Client: The target is a bacterial protein of the C_GCAxxG_C_C family. What kind of site does it offer a minibinder?

Target sequence: MSNEEKQALAEQAYEKAVKYELDYGCCPQCVLATVQETVGIVDDATIKASHGLSGGGGLVGLGACGALTGGLMALSAKFGRDRDKLDRGRYINNFKKNKELVERFRAEFGGITCEELQKQFTGRTYDMWRTEEYKAFDDARGNKCAHATGTVTKWVIEML

Starting binder: VFDQRPGESPEEYARRRAAARDSMRAEWRALKRAGDSAETRRLRRQLLFFREFEGFSRSEVLV

Consultant: The site spans helices and loops, mixing acidic residues such as Glu21, Asp23, Asp138 and Asp139 with a less polar patch around Leu59, Trp129, Thr131 and Tyr134. All structures and outcomes here are computed, with no experiment behind them. The starting binder has no reliable pose, so its contacts are unknown.

Client: Good or bad for binding: phenylalanine 50 to arginine with phenylalanine 53 to glutamate, in the binder's second helix?

Consultant: Bad, by prediction. Trading two aromatic rings for charges may remove useful nonpolar surface, but this mutant has no dependable pose either.

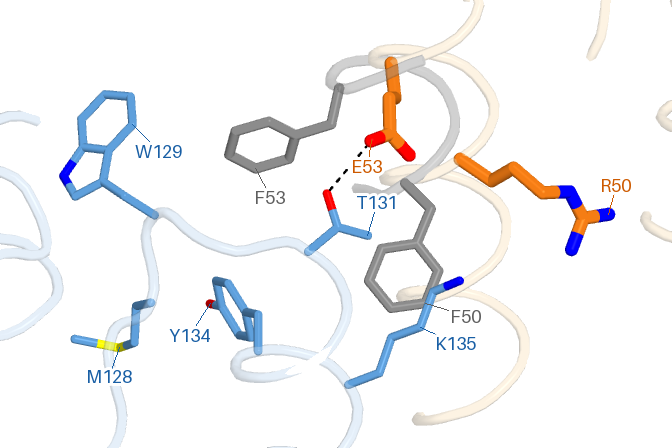
Phenylalanine 50 to arginine and phenylalanine 53 to glutamate, with old side chains gray, new ones orange, and target residues, including Thr131 and Tyr134, blue. Throughout, dashed lines are the polar contacts of just the one model drawn; the discussion ignores those that don't recur across predictions.

Client: Does swapping serine 57 to proline, in a binder loop, enhance affinity over the start?

Consultant: No, predicted affinity is comparable, so the start stays. Proline restricts the backbone, but the binder's placement remains uncertain.

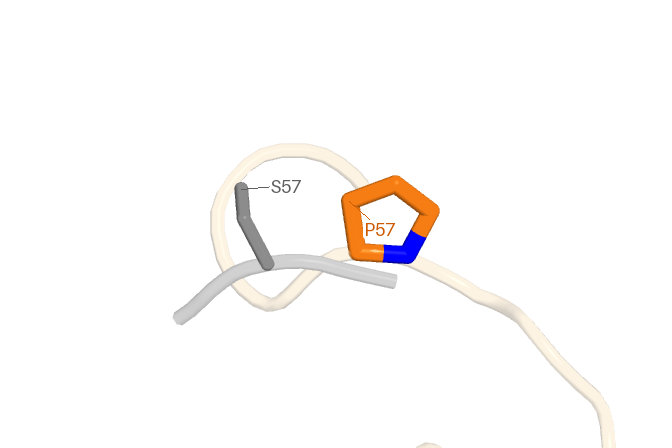
Serine 57 to proline, with no target residue near enough to draw.

Client: Is phenylalanine 49 to methionine, in the second helix, expected to enhance or reduce affinity?

Consultant: It is expected to do neither, and is not kept. One hydrophobic side chain may stand in for another, though there is no trustworthy pose to check.

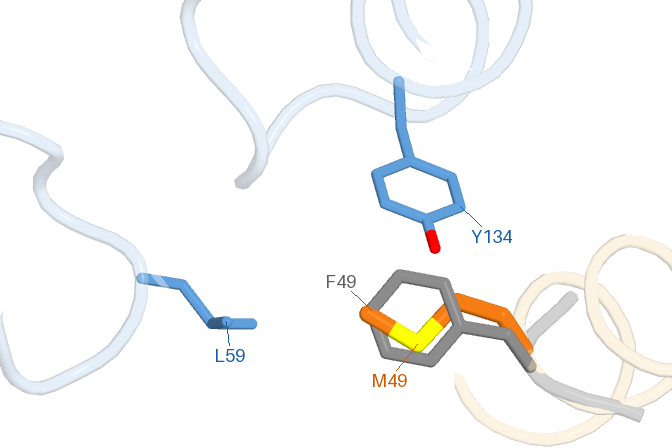
Phenylalanine 49 to methionine, beside target Leu59 and Tyr134.

Client: Good or bad for binding: arginine 45 to aspartate, on the same helix?

Consultant: Predicted to be bad. The contacts are unresolved, but turning a positive charge negative plausibly suits an acidic site poorly.

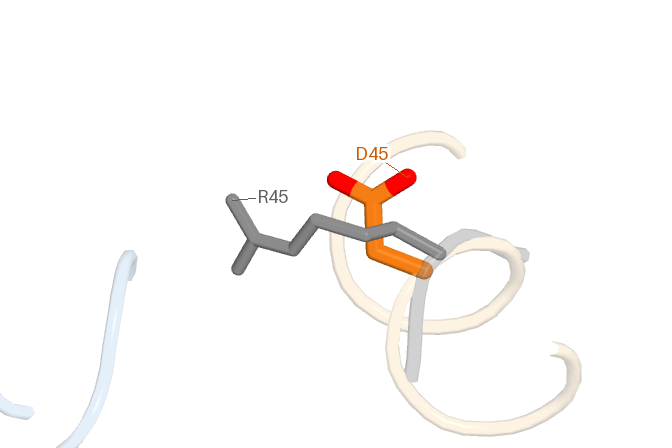
Arginine 45 to aspartate, with the old binder laid onto the new pose and no target residue close enough to show.

Client: Does the nearby arginine 42 to lysine mutant show enhanced affinity?

Consultant: No, computed affinity is diminished, again without a settled pose. Lysine keeps the charge, so arginine's reach or its broad hydrogen-bonding tip may matter.

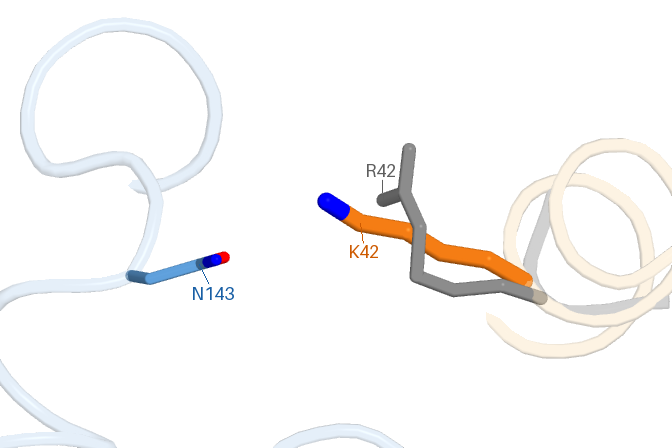
Arginine 42 to lysine near target Asn143, with the old binder overlaid on the new pose.

Client: Is arginine 42 to alanine with phenylalanine 49 to tyrosine expected to be enhancing or reducing?

Consultant: Expected to be reducing. One swap removes a charge and the other adds a hydroxyl, and there are no reliable contacts to help divide the blame.

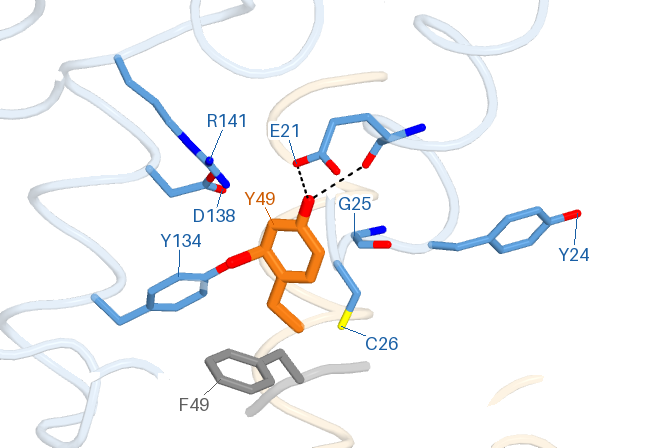
Phenylalanine 49 to tyrosine, among target residues including Glu21, Tyr134 and Asp138.

Client: Good or bad for binding: arginine 42 to tyrosine alone?

Consultant: Bad, in the prediction. The placement stays unclear, but an aromatic ring seems no substitute for arginine here.

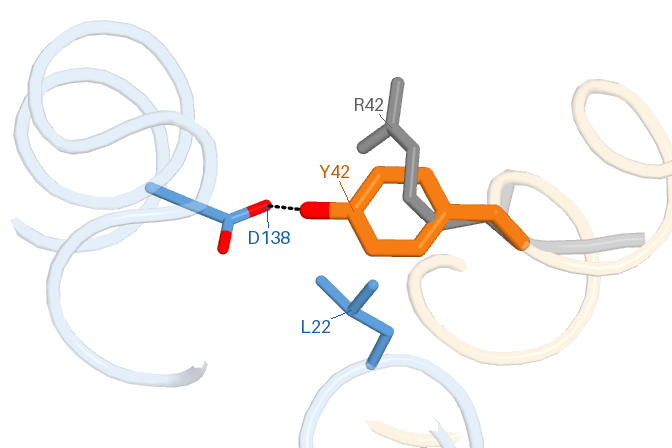
Arginine 42 to tyrosine near target Leu22 and Asp138, with the old binder laid onto the new pose.

Client: Does arginine 41 to serine with arginine 42 to lysine enhance affinity?

Consultant: No, modelled affinity is diminished, and the start remains the best design so far. No firm pose emerges, and since the lysine is unfavorable alone, the serine's effect is unknown.

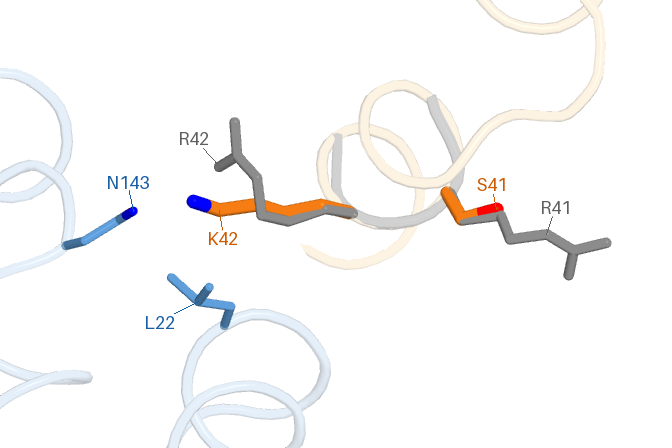
Arginine 41 to serine and arginine 42 to lysine near target Leu22 and Asn143, with the old binder overlaid on the new pose.

Client: Is phenylalanine 50 to leucine with glutamate 54 to alanine, both in the second helix, expected to be enhancing or reducing?

Consultant: Expected to be strongly enhancing, and this becomes the best design so far. The binder now has a defined pose, with its Leu50 resting against target Thr131, Tyr134 and Lys135, while its Ala54 makes no lasting contact. Leucine may fit where a ring is too bulky, and losing glutamate may ease repulsion from the acidic site. Neither swap can be credited alone.

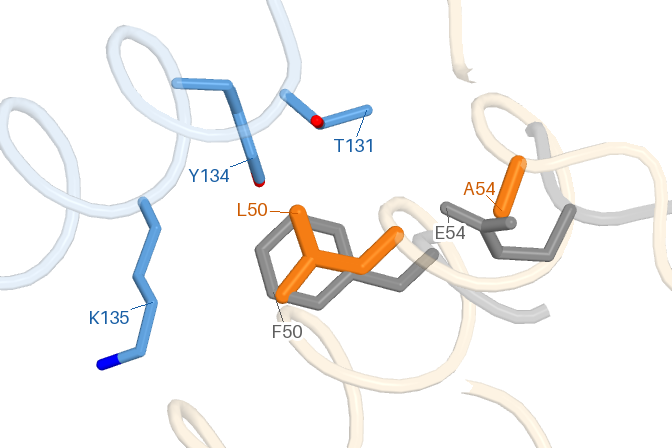
Phenylalanine 50 to leucine and glutamate 54 to alanine, with target Thr131, Tyr134 and Lys135.

Client: Good or bad for binding: threonine 40 to valine with glutamine 46 to arginine, on that helix?

Consultant: Binder Thr40 has no regular partner, while Gln46 hydrogen-bonds to target Asp138 and Asp139. The pair is predicted to be very bad, and the defined pose is lost. Arginine looks attractive beside two aspartates, but may be too long for glutamine's place. The valine could also contribute.

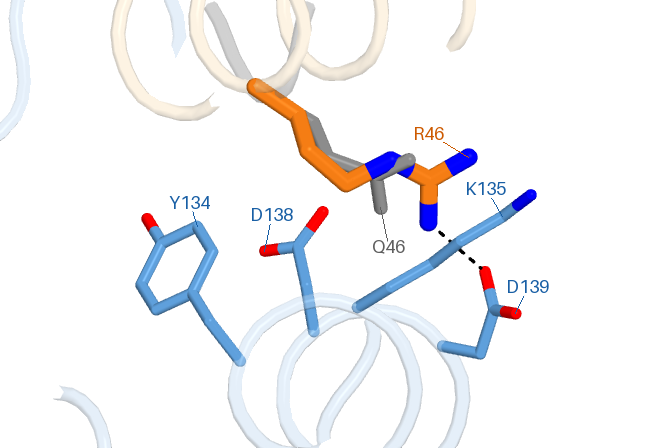
Glutamine 46 to arginine, with target Tyr134, Lys135, Asp138 and Asp139.

Client: Does arginine 41 to glutamate with phenylalanine 53 to leucine enhance affinity over the best design so far?

Consultant: Binder Arg41 lies against target Leu22 and forms a salt bridge with Asp23, while binder Phe53 touches target Thr131. No, predicted affinity is diminished. Leu53 reaches target Trp129, Thr131 and Tyr134, but Glu41 holds nothing. The pose shifts, adding contacts at the binder's N-terminus and separating its Arg42 from target Asp138. Reversing the charge beside target Asp23 is the likely cost.

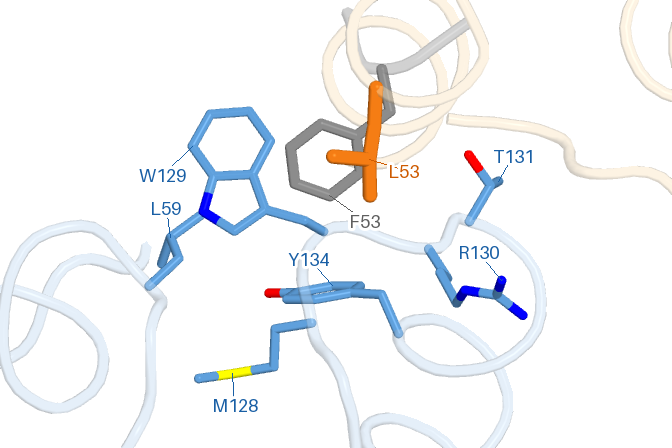
Phenylalanine 53 to leucine, among target residues including Trp129, Thr131 and Tyr134.

Client: Is phenylalanine 53 to leucine expected to be enhancing or reducing when paired with proline 10 to aspartate?

Consultant: Binder Pro10, in the first helix, has no stable contact, and Phe53 meets only target Thr131. The pair is expected to be enhancing, and both swaps carry forward. Leu53 again spans target Trp129, Thr131 and Tyr134, while Asp10 stays unengaged. Binder Arg41 also comes against target Lys19, despite their like charges. Leucine's wider packing plausibly helps, though an indirect effect of the aspartate remains possible.

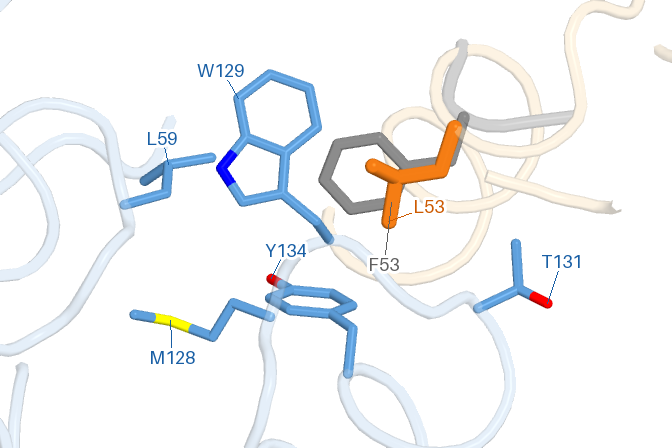
Phenylalanine 53 to leucine, with target Leu59, Met128, Trp129, Thr131 and Tyr134.

Client: Good or bad for binding: valine 1 to histidine with glutamine 46 to lysine?

Consultant: Val1, in the binder's opening loop, shares a backbone hydrogen bond with target Trp129, and Gln46 bonds to target Asp138 and Asp139. The prediction is very bad. His1 adds packing with target Trp129 and bonds to Thr131, while Lys46 forms a salt bridge with target Asp138 but loses Asp139. The pose moves, taking binder Arg41 off target Lys19 and Leu22. New contacts with target Glu132 do not compensate, perhaps because glutamine helps set the helix's position.

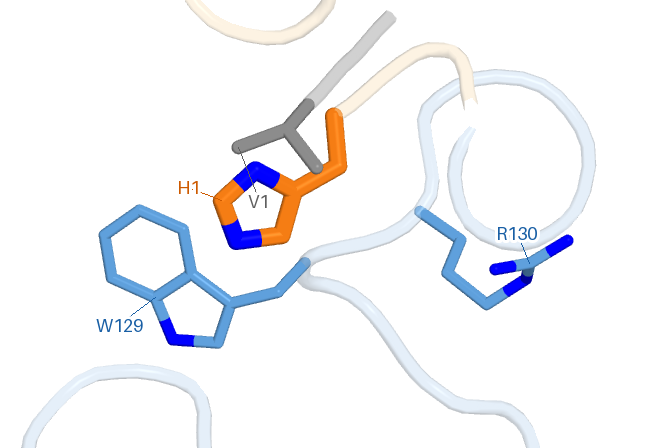
Valine 1 to histidine, beside target Trp129 and Arg130.

Client: Does valine 1 to methionine with arginine 33 to alanine show enhanced affinity?

Consultant: Binder Val1 has that backbone bond, and Arg33, in the first helix, has no consistent partner. No, computed affinity is comparable, so neither swap is kept. Met1 retains the bond to target Trp129 and also leans against that residue. A backbone bond needs no particular side chain, which may explain the tolerance.

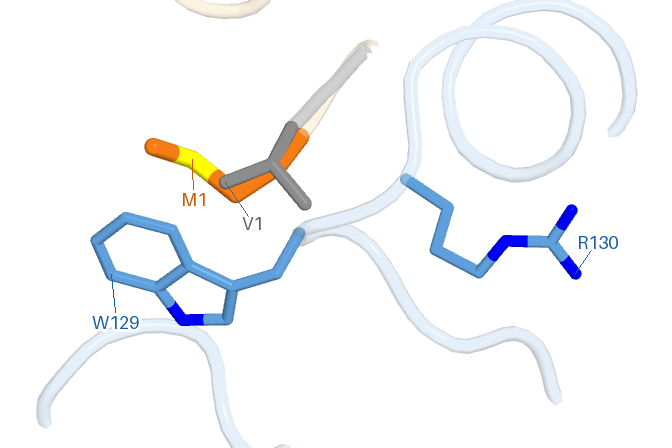
Valine 1 to methionine, beside target Trp129 and Arg130.

Client: Is arginine 45 to tyrosine with leucine 50 to tyrosine expected to be enhancing or reducing?

Consultant: Binder Arg45 forms salt bridges with target Glu21 and Asp138, bonds to the Glu21 backbone and lies along Leu22 to Gly25. Binder Leu50 sits against target Thr131, Tyr134 and Lys135. The pair is expected to be sharply reducing, and no reliable pose remains. Tyrosine cannot replace those salt bridges, and a ring at 50 may crowd the patch. Either could be responsible.

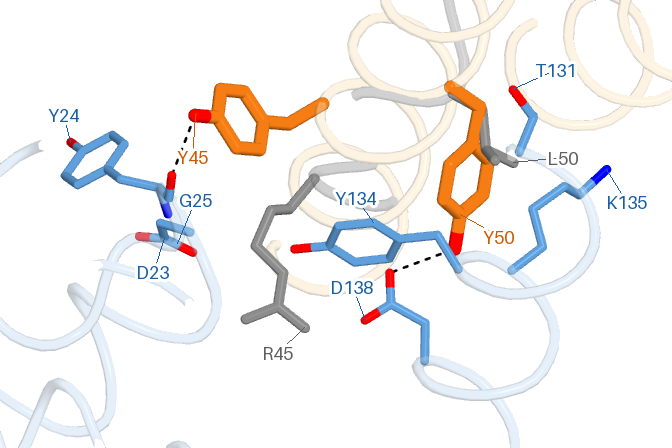
Arginine 45 to tyrosine and leucine 50 to tyrosine, with target residues including Asp23, Tyr134 and Asp138.

Client: Good or bad for binding: alanine 20 to tyrosine, in the first helix?

Consultant: Binder Ala20 makes no persistent contact. The swap is predicted to be good, and joins the best design so far. Tyr20 settles against target Thr131, which also gains a backbone hydrogen bond with binder Val1. The larger side chain probably closes a gap that alanine cannot span.

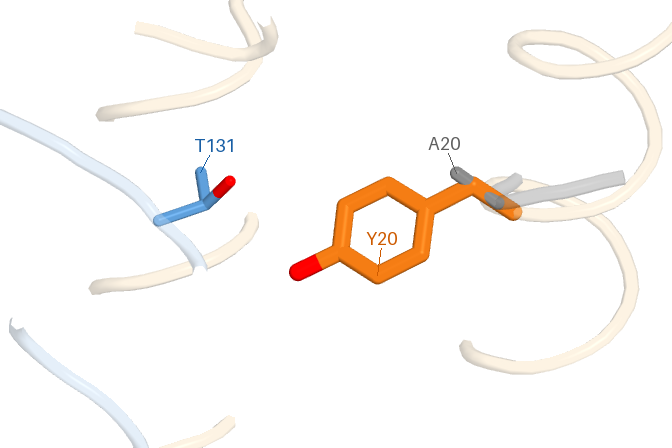
Alanine 20 to tyrosine, beside target Thr131.

Client: Does glutamine 46 to arginine with phenylalanine 49 to methionine enhance affinity over that design?

Consultant: Binder Gln46 bonds to target Asp138 and Asp139, and binder Phe49 touches target Leu59 and Tyr134. No, predicted affinity is greatly diminished. Arg46 forms salt bridges with both aspartates but sits near the target's positive Lys135, and binder Arg42 loses its bridge to Asp139. Met49 loses target Leu59. Methionine is neutral in the starting binder, so suspicion falls on arginine competing with its neighbor, although the ring may matter more in a formed interface.

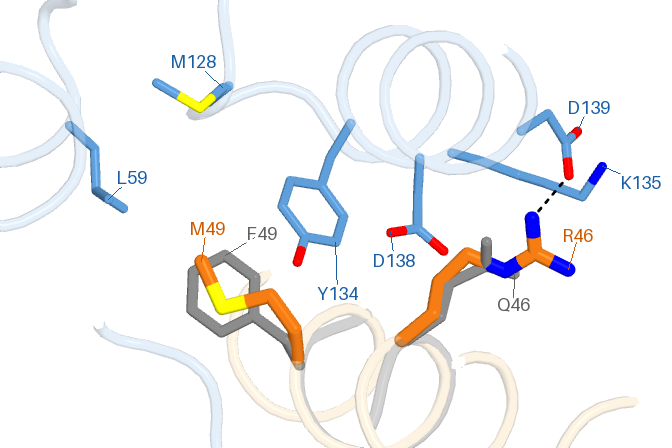
Glutamine 46 to arginine and phenylalanine 49 to methionine, with target residues including Leu59, Tyr134, Lys135 and Asp138.

Client: Is tyrosine 20 to aspartate with leucine 50 to arginine expected to be enhancing or reducing?

Consultant: Both binder residues touch target Thr131, and Leu50 also meets target Tyr134 and Lys135. The pair is expected to be strongly reducing. Asp20 finds no partner, while Arg50 keeps target Thr131 and Lys135 but loses Tyr134. Binder Arg45 gains contacts, yet the links from binder Val1 to target Thr131 and binder Asp3 to target Arg130 disappear. Charged groups probably suit this patch poorly, though the two effects cannot be separated.

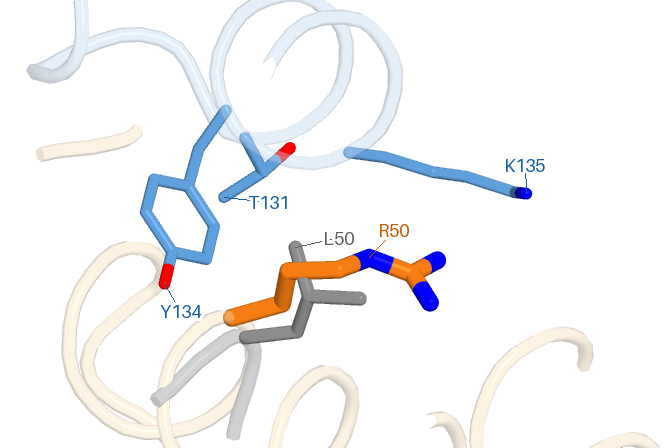
Leucine 50 to arginine, with target Thr131, Tyr134 and Lys135.

Client: Good or bad for binding: leucine 53 to tyrosine?

Consultant: Binder Leu53 nestles among target Trp129, Thr131 and Tyr134. The swap is predicted to be very bad. Tyr53 hydrogen-bonds to the backbone of target Met128 but gives up Trp129. Binder Phe49 also leaves target Leu59, and binder Asp3 loses target Arg130. The longer, rigid side chain seems to disturb more than its new bond repays.

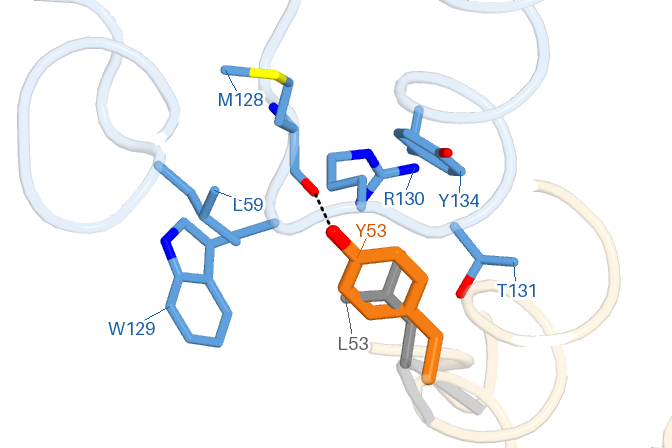
Leucine 53 to tyrosine, among target residues including Met128, Trp129, Thr131 and Tyr134.

Client: Which design comes out best overall?

Consultant: The one combining proline 10 to aspartate, alanine 20 to tyrosine, phenylalanine 50 to leucine, phenylalanine 53 to leucine and glutamate 54 to alanine. It is predicted to bind far better than the start, with a confidently modelled interface.

Its sequence: VFDQRPGESDEEYARRRAAYRDSMRAEWRALKRAGDSAETRRLRRQLLFLRELAGFSRSEVLV

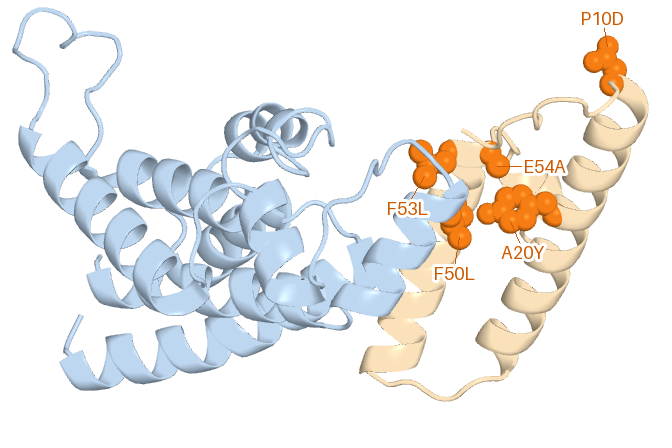
The whole final complex, with the target pale blue, the binder pale orange and side chains that differ from the start as orange spheres.

Client: So what does this target want from a binder?

Consultant: The predictions favor a helix with a polar stretch followed by a hydrophobic one. Binder arginines at 41, 42 and 45 pair with target Glu21, Asp23, Asp138 and Asp139, while a neutral glutamine at 46 hydrogen-bonds to the last two. Binder Phe49 and leucines at 50 and 53 then cover the patch around target Leu59, Trp129, Thr131 and Tyr134. At the edge, binder Tyr20 and the backbone of residue 1 engage target Thr131, and binder Asp3 pairs with target Arg130.

Single swaps argue against lysine or tyrosine at binder position 42, aspartate at 45 and tyrosine at 53. Paired swaps argue, less directly, against an acid at 20 or 41, a positive charge at 46, and a ring or arginine at 50. Above all, the predictions favor side chains that fit without displacing their neighbors, since a new salt bridge or hydrogen bond can come with a worse design.